# Shaping a minibinder against a HigB family toxin, one swap at a time

A tryptophan, with its broad double ring, lies on a strand of this target, sharing the binding site with a methionine, a tyrosine and several arginines and lysines. The target is a bacterial HigB family toxin from a type II toxin-antitoxin system, and the binder is a helical miniprotein of 83 residues.

Target sequence: MRVIAKKILRDFWESHADCEQQLKAWFQEANKAEWKNPNEIKQEYPSASILNGNRIVFNIKGNNYRLIVKINYDYQMIWIRFIGTHSEYDKINATEI

Starting binder: NAEDMRRVLSISTRLFRGEKVSFEQRSFLRNLVKSGRAGKAASAVRRLVAILDKLRDAGISNESYLDDNSDVEPIFDEIEAAQ

Predicted complex (target, then binder):
Amino acid sequence: MRVIAKKILRDFWESHADCEQQLKAWFQEANKAEWKNPNEIKQEYPSASILNGNRIVFNIKGNNYRLIVKINYDYQMIWIRFIGTHSEYDKINATEI
Amino acid sequence: NAEDMRRVLSISTRLFRGEKVSFEQRSFLRNLVKSGRAGKAASAVRRLVAILDKLRDAGISNESYLDDNSDVEPIFDEIEAAQ
């Protein structure tokens, strides 16, 4: 699927080296994927959370980091909405960001 | 009309896939806004044209732009919602 924008992820892993490998692996998998619905994502990422508004929350490096995306399944587009630590995630509204 | 709005969505989808948008496609979008036929998508179509013009003038590909920029998401959402 088309992931927009890579720079958000790159900037984060350049300042958080301990998630670089897993975040890059996620990016490569998402680019290759043709996910048609949230359930296909849940099969590949069982710890992912399905939210309203076509949002998915991924866990990166266990529970250390949260990645929020918004997905347009019809156009196969993934929009990066948030990447941060678990504590930063607790301070935001995942359905509104 | 519905045909015009489907063409707007088709052209905007090319940008969001990093594909080239032709002079004729950009002319269509510009004329749609000028003639008042963009309806509730007028703001989004105007912003789309401005981005396309900026990228052409700078010699930046649509693909390269999308690697570094996510500010186009509201434009796509508004165009899709106007269908």

All structures and binding effects here are model predictions, and none should be taken as an experimental measurement.

At the outset, the binder's helices 1 and 5 face the target's Tyr75 and Met77, and helix 5 also meets that tryptophan, Trp79. Binder helix 4 runs past the target's Arg2, Ile4, Lys6, Lys7 and Arg10. Each step makes one swap in the parent sequence, meaning the best design so far, and is judged against it.

## Step 1: E73D

The binder's Glu73, in helix 5, rests against the target's Trp79 and Arg81 and forms a salt bridge with the arginine. What happens with aspartate, which has the same charge but is one carbon shorter?

Result: The swap is predicted to be damaging, and the parent sequence stays. The variant cannot be placed reliably on the target, so its contacts are unknown. Aspartate may lack the reach to serve both partners.

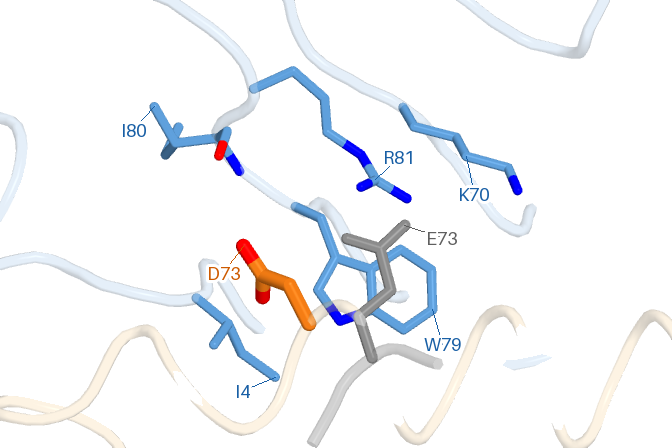
E73D near target Trp79 and Arg81, with the old side chain gray, the new one orange and target residues blue. Throughout, dashed lines are the polar contacts of just the one model drawn; the text follows the consensus of the predictions, so the two can differ.

## Step 2: L66Y

In helix 4, the binder's Leu66 lies against the target's Arg2 and Ile4. How does a larger, aromatic tyrosine fare here?

Result: Tyrosine is predicted to be damaging and is dropped. No dependable binding arrangement emerges. A rigid ring with a polar tip may fit poorly in the space leucine fills.

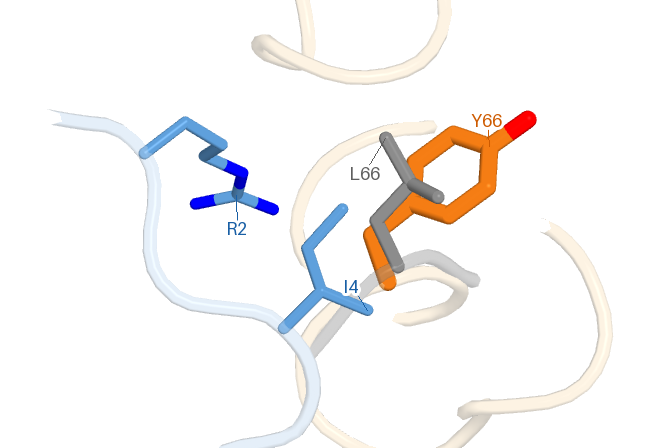
L66Y with target Arg2 and Ile4.

## Step 3: F16M

The binder's Phe16, in helix 1, leans on the target's Met77. What comes of trading the ring for a flexible methionine?

Result: This change is predicted to be advantageous, and Met16 enters the parent sequence. It touches the target's Trp79 as well as Met77, although binder Asp67 loses its salt bridge to target Arg2. A pliable nonpolar chain probably follows this surface better than a flat ring.

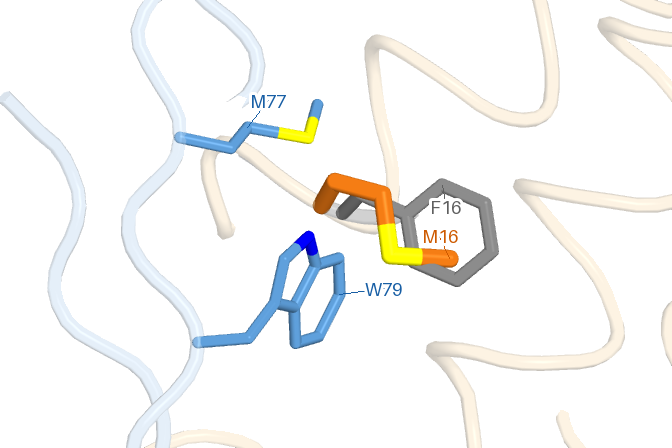
F16M with target Met77 and Trp79.

## Step 4: E63I

In the current parent sequence, the binder's Glu63 in helix 4 only grazes the target's Arg2. What does a nonpolar isoleucine do in its place?

Result: The swap is predicted to be severely damaging and is discarded. The modelled complex becomes uncertain, and so faint an original contact does not explain so large a loss.

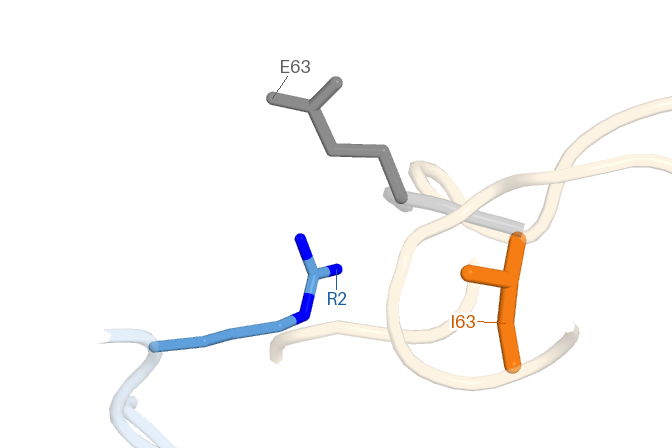
E63I beside target Arg2.

## Step 5: T13V

The binder's Thr13, in helix 1, makes only light contact with the target's Tyr75 and Met77. Valine has nearly the same shape, with a methyl replacing the hydroxyl. How does that affect the design?

Result: Valine is predicted to be advantageous and joins Met16 in the parent sequence. It settles against target Tyr75, while binder Glu63 gains a backbone hydrogen bond to target Arg2. A fully nonpolar side chain likely suits the neighboring ring better.

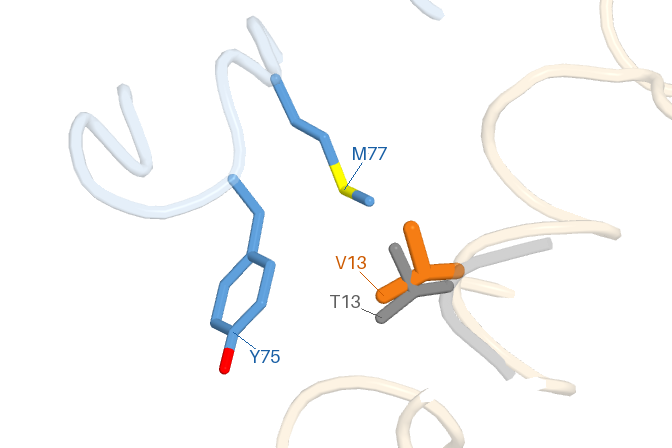
T13V with target Tyr75 and Met77.

## Step 6: E73S

The binder's Glu73 still lies on the target's Trp79 and pairs with Arg81. What follows if it becomes a small, neutral serine?

Result: Serine is predicted to be severely damaging, so glutamate remains. The variant has no trustworthy placement. Aspartate gave up length, whereas serine gives up both length and charge, which suggests that each matters.

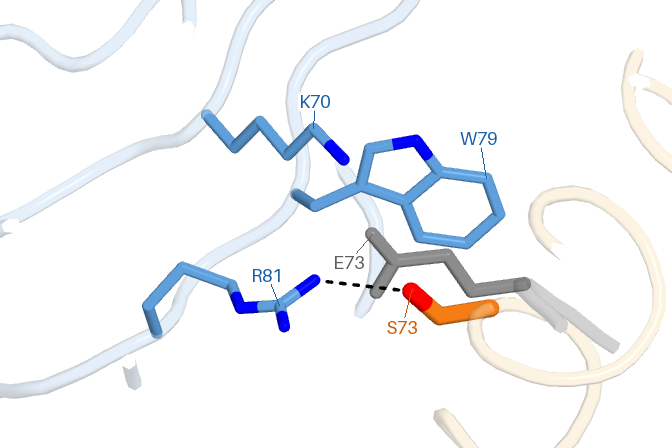
E73S with target Lys70, Trp79 and Arg81.

## Step 7: E63I

With Val13 in place, the binder's Glu63 has a backbone hydrogen bond to the target's Arg2. How does isoleucine fare in this setting?

Result: Once again it is predicted to be severely damaging and is set aside, with no reliable complex to inspect. The same outcome in both backgrounds suggests that the cause goes beyond that hydrogen bond.

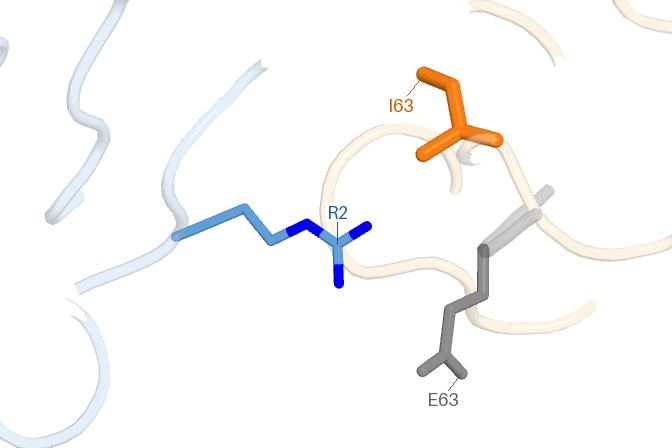
E63I beside target Arg2, with the variant laid onto the earlier design's pose.

## Step 8: E63F

Phenylalanine is also nonpolar, but lacks isoleucine's branch next to the backbone. What happens when it replaces the binder's Glu63, hydrogen-bonded through the backbone to target Arg2?

Result: The ring is also predicted to be severely damaging, and the parent sequence holds. Its binding geometry is unresolved. Branching cannot be the whole story, and losing a polar, acidic residue near the arginine may be the shared problem.

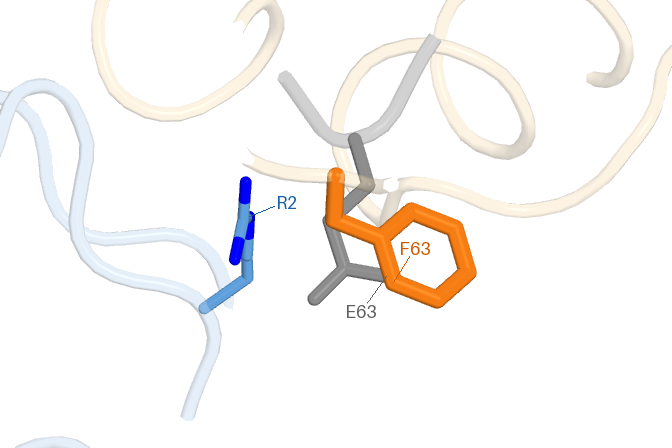
E63F beside target Arg2.

## Step 9: L66A

The binder's Leu66 still covers the target's Arg2 and Ile4. What is the effect of trimming it to alanine?

Result: Trimming is predicted to be severely damaging, so leucine stays. The model finds no convincing way to seat this variant. Alanine probably leaves a gap, and together with tyrosine it points to a need for a medium-sized nonpolar side chain.

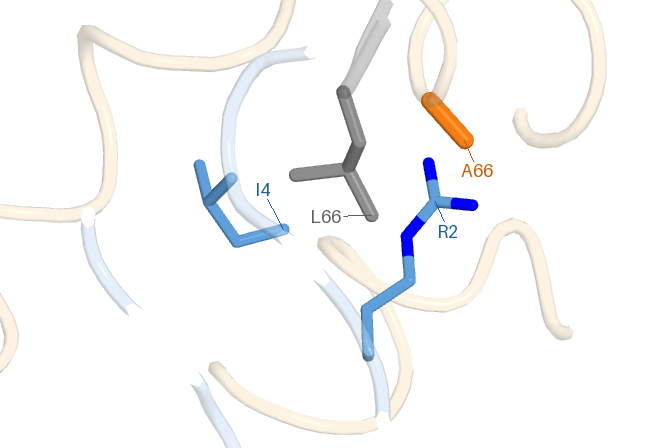
L66A with target Arg2 and Ile4.

## Step 10: D67E

In this parent sequence, the binder's Asp67 in helix 4 again forms a salt bridge with the target's Arg2, and its backbone hydrogen-bonds to the backbone of target Lys6 and Lys7. What does the longer glutamate change?

Result: The swap is predicted to be tolerated, with no clear gain, and is not carried forward. The backbone bonds persist but the salt bridge goes, while binder Glu63 trades its backbone bond to Arg2 for a salt bridge. The side chain at 67 seems to matter less than its backbone.

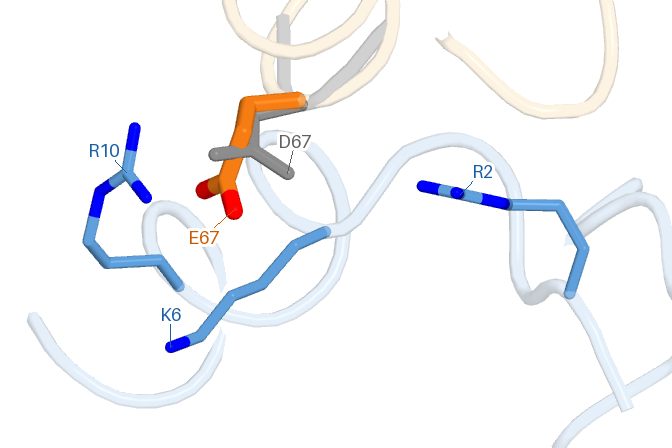
D67E with target Arg2, Lys6 and Arg10.

## Step 11: D68N

The binder's Asp68, also in helix 4, sits against the target's Lys7 and forms a salt bridge with Arg10. How does asparagine, similar in shape but uncharged, compare?

Result: Asparagine is predicted to be tolerated, leaving the design about level and the parent sequence unchanged. It keeps the Lys7 contact and hydrogen-bonds to Arg10, so a neutral polar partner appears to be enough.

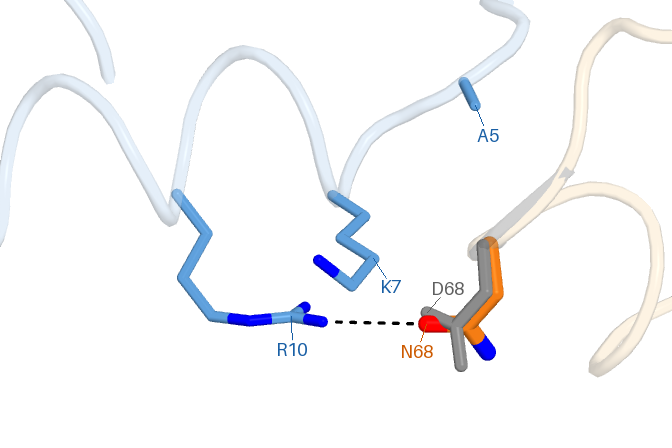
D68N with target Ala5, Lys7 and Arg10.

## Step 12: E80D

In helix 5, the binder's Glu80 hydrogen-bonds to the target's Asn72 and lies along Tyr75, close to the like-charged Asp74. What does shortening it to aspartate do?

Result: Shortening is predicted to be damaging and is not kept. Asp80 loses the hydrogen bond and only brushes Tyr75, and binder Leu66 loses contact with target Ile4. Glutamate's reach seems worth the nearby negative charge.

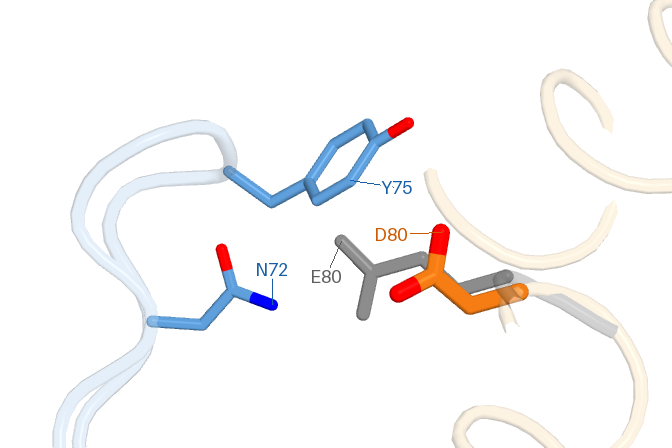
E80D with target Asn72 and Tyr75.

## Step 13: L9D

The binder's Leu9, in helix 1, presses against the target's Tyr75. Tyrosine offers both a ring and a hydroxyl, so how does aspartate fare as its partner?

Result: The prediction is that aspartate is severely damaging, and Leu9 stays. Asp9 hydrogen-bonds to Tyr75, and binder Glu80 is no longer close to target Asp74. Neither change apparently repays the loss of nonpolar cover and the cost of drawing a charge out of water.

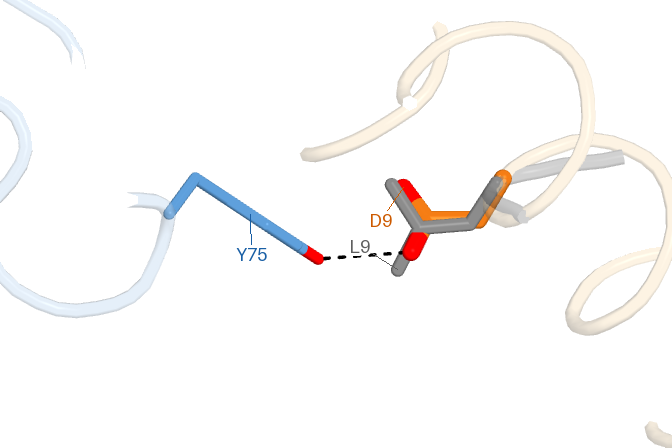
L9D beside target Tyr75.

## Step 14: M16E

The binder's Met16 rests on the target's Met77 and Trp79. What happens with glutamate, which is similar in length but charged?

Result: Glutamate is predicted to be severely damaging and is rejected. The complex is too uncertain to read contacts from. A carboxylate is probably a poor match for the greasy surface that phenylalanine and methionine can cover.

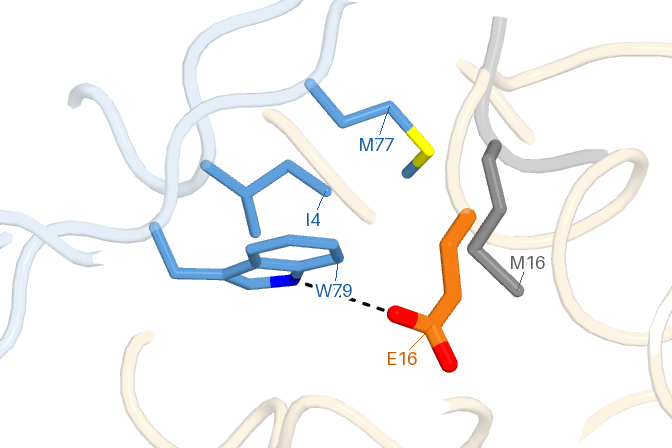
M16E with target Ile4, Met77 and Trp79.

## Step 15: E63V

The binder's Glu63 retains its backbone hydrogen bond to the target's Arg2. What about valine, smaller than isoleucine or phenylalanine?

Result: Valine is predicted to be damaging, though less so than those two, and glutamate stays. Val63 scarcely reaches Arg2. Helix 5 contacts also shift: binder Val72, Glu73 and Phe76 gain target Ile4, Arg81 and Trp79 respectively as packing partners, while binder Glu80 leaves target Tyr75 and Asp74. Losing the acid may be costly, with extra nonpolar bulk adding to the cost.

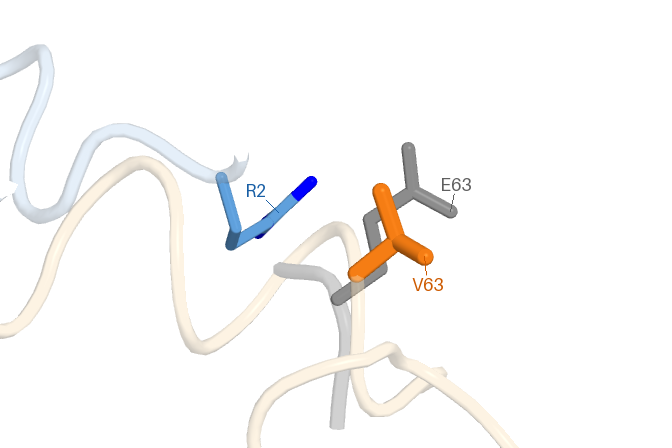
E63V beside target Arg2.

## Step 16: D67A

The binder's Asp67 has its salt bridge to target Arg2 and its backbone bonds to target Lys6 and Lys7. What follows when alanine removes the charge?

Result: Alanine is predicted to be tolerated, performing much like the parent sequence, which is retained. The backbone bonds survive without the salt bridge. Target Arg2 loses its contacts with binder Glu63 and Leu66 but gains a backbone hydrogen bond with binder Met16. As with glutamate, the backbone appears to do the main work at 67.

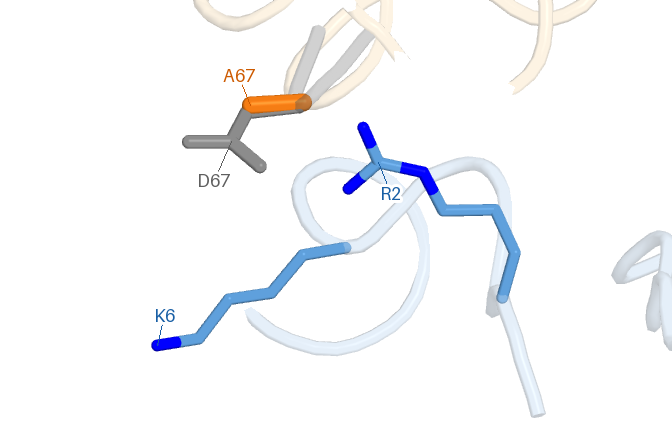
D67A with target Arg2 and Lys6.

## Step 17: R17L

The binder's Arg17, in helix 1, is in marginal contact with the target's Arg2 and Tyr75. How does a nonpolar leucine perform there?

Result: Leucine is predicted to be damaging and is left behind. It gains a backbone hydrogen bond to Arg2, but binder Glu80 parts from target Tyr75 and Asp74. That lost packing may contribute, though the contacts offer no firm explanation.

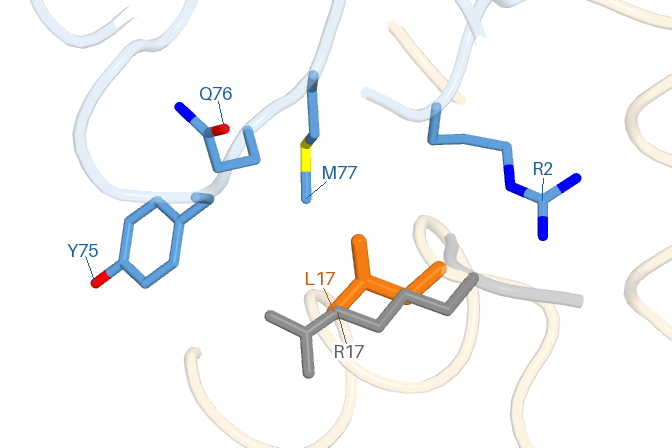
R17L with target Arg2, Tyr75, Gln76 and Met77.

## Step 18: M16I

The binder's Met16 lies across the target's Met77 and Trp79. What does isoleucine, also nonpolar but branched and stiffer, bring?

Result: Isoleucine is predicted to be strongly advantageous and is adopted. It keeps both contacts, adds target Ile4 and makes a backbone hydrogen bond to target Arg2. Binder Val13 now meets target Met77, while binder Glu63 and Leu66 lose their Arg2 contacts. The compact branch probably fills this nonpolar patch better than either a ring or a straight chain.

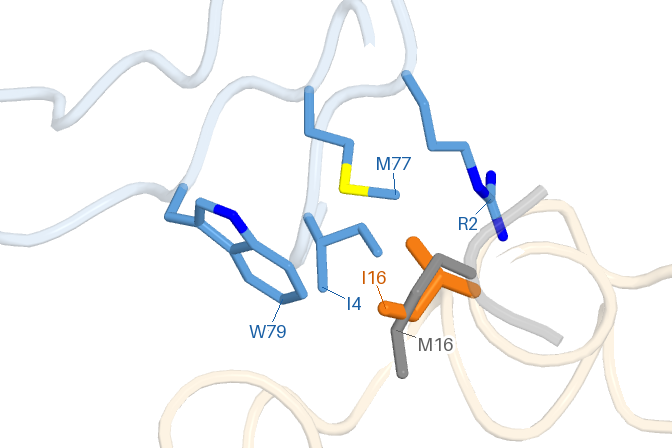
M16I with target Arg2, Ile4, Met77 and Trp79.

## The resulting design

The best design carries T13V and F16I, the latter reached by way of methionine. It is predicted to be far better than the starting binder, and its interface is modelled with confidence.

Final binder: NAEDMRRVLSISVRLIRGEKVSFEQRSFLRNLVKSGRAGKAASAVRRLVAILDKLRDAGISNESYLDDNSDVEPIFDEIEAAQ

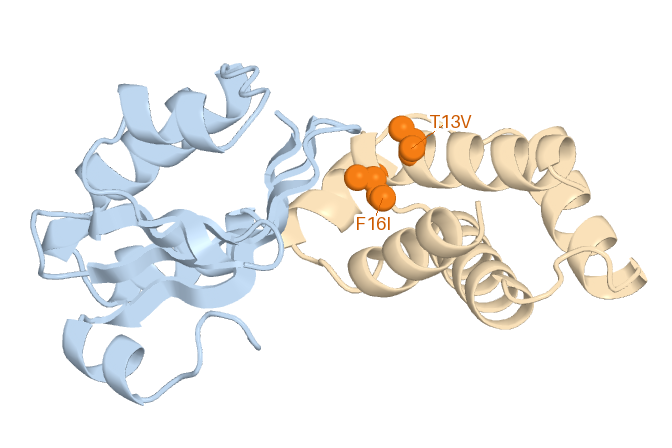
The whole final complex, with the target pale blue, the binder pale orange and side chains that differ from the start as orange spheres.

## What this target wants from a binder

The predictions favor well-fitted nonpolar cover over the target's Ile4, Tyr75, Met77 and Trp79. Binder Leu9, Val13 and Ile16 supply it from helix 1, and Leu66 from helix 4. Binder Val72 and Phe76 also touch this surface, but were never varied.

Among the binder's polar residues, the predictions favor long glutamates at 73, reaching target Arg81, and at 80, reaching target Asn72. They also prefer Glu63 and Arg17 to the nonpolar replacements tried, for reasons the contacts leave unclear. Position 67 bonds through its backbone and accepts aspartate, glutamate or alanine, while 68 accepts aspartate or asparagine facing target Arg10.

The changes to avoid, according to these predictions, are acids at binder positions 9 and 16, shorter side chains at 73 and 80, nonpolar residues at 63, and anything much larger or smaller than leucine at 66.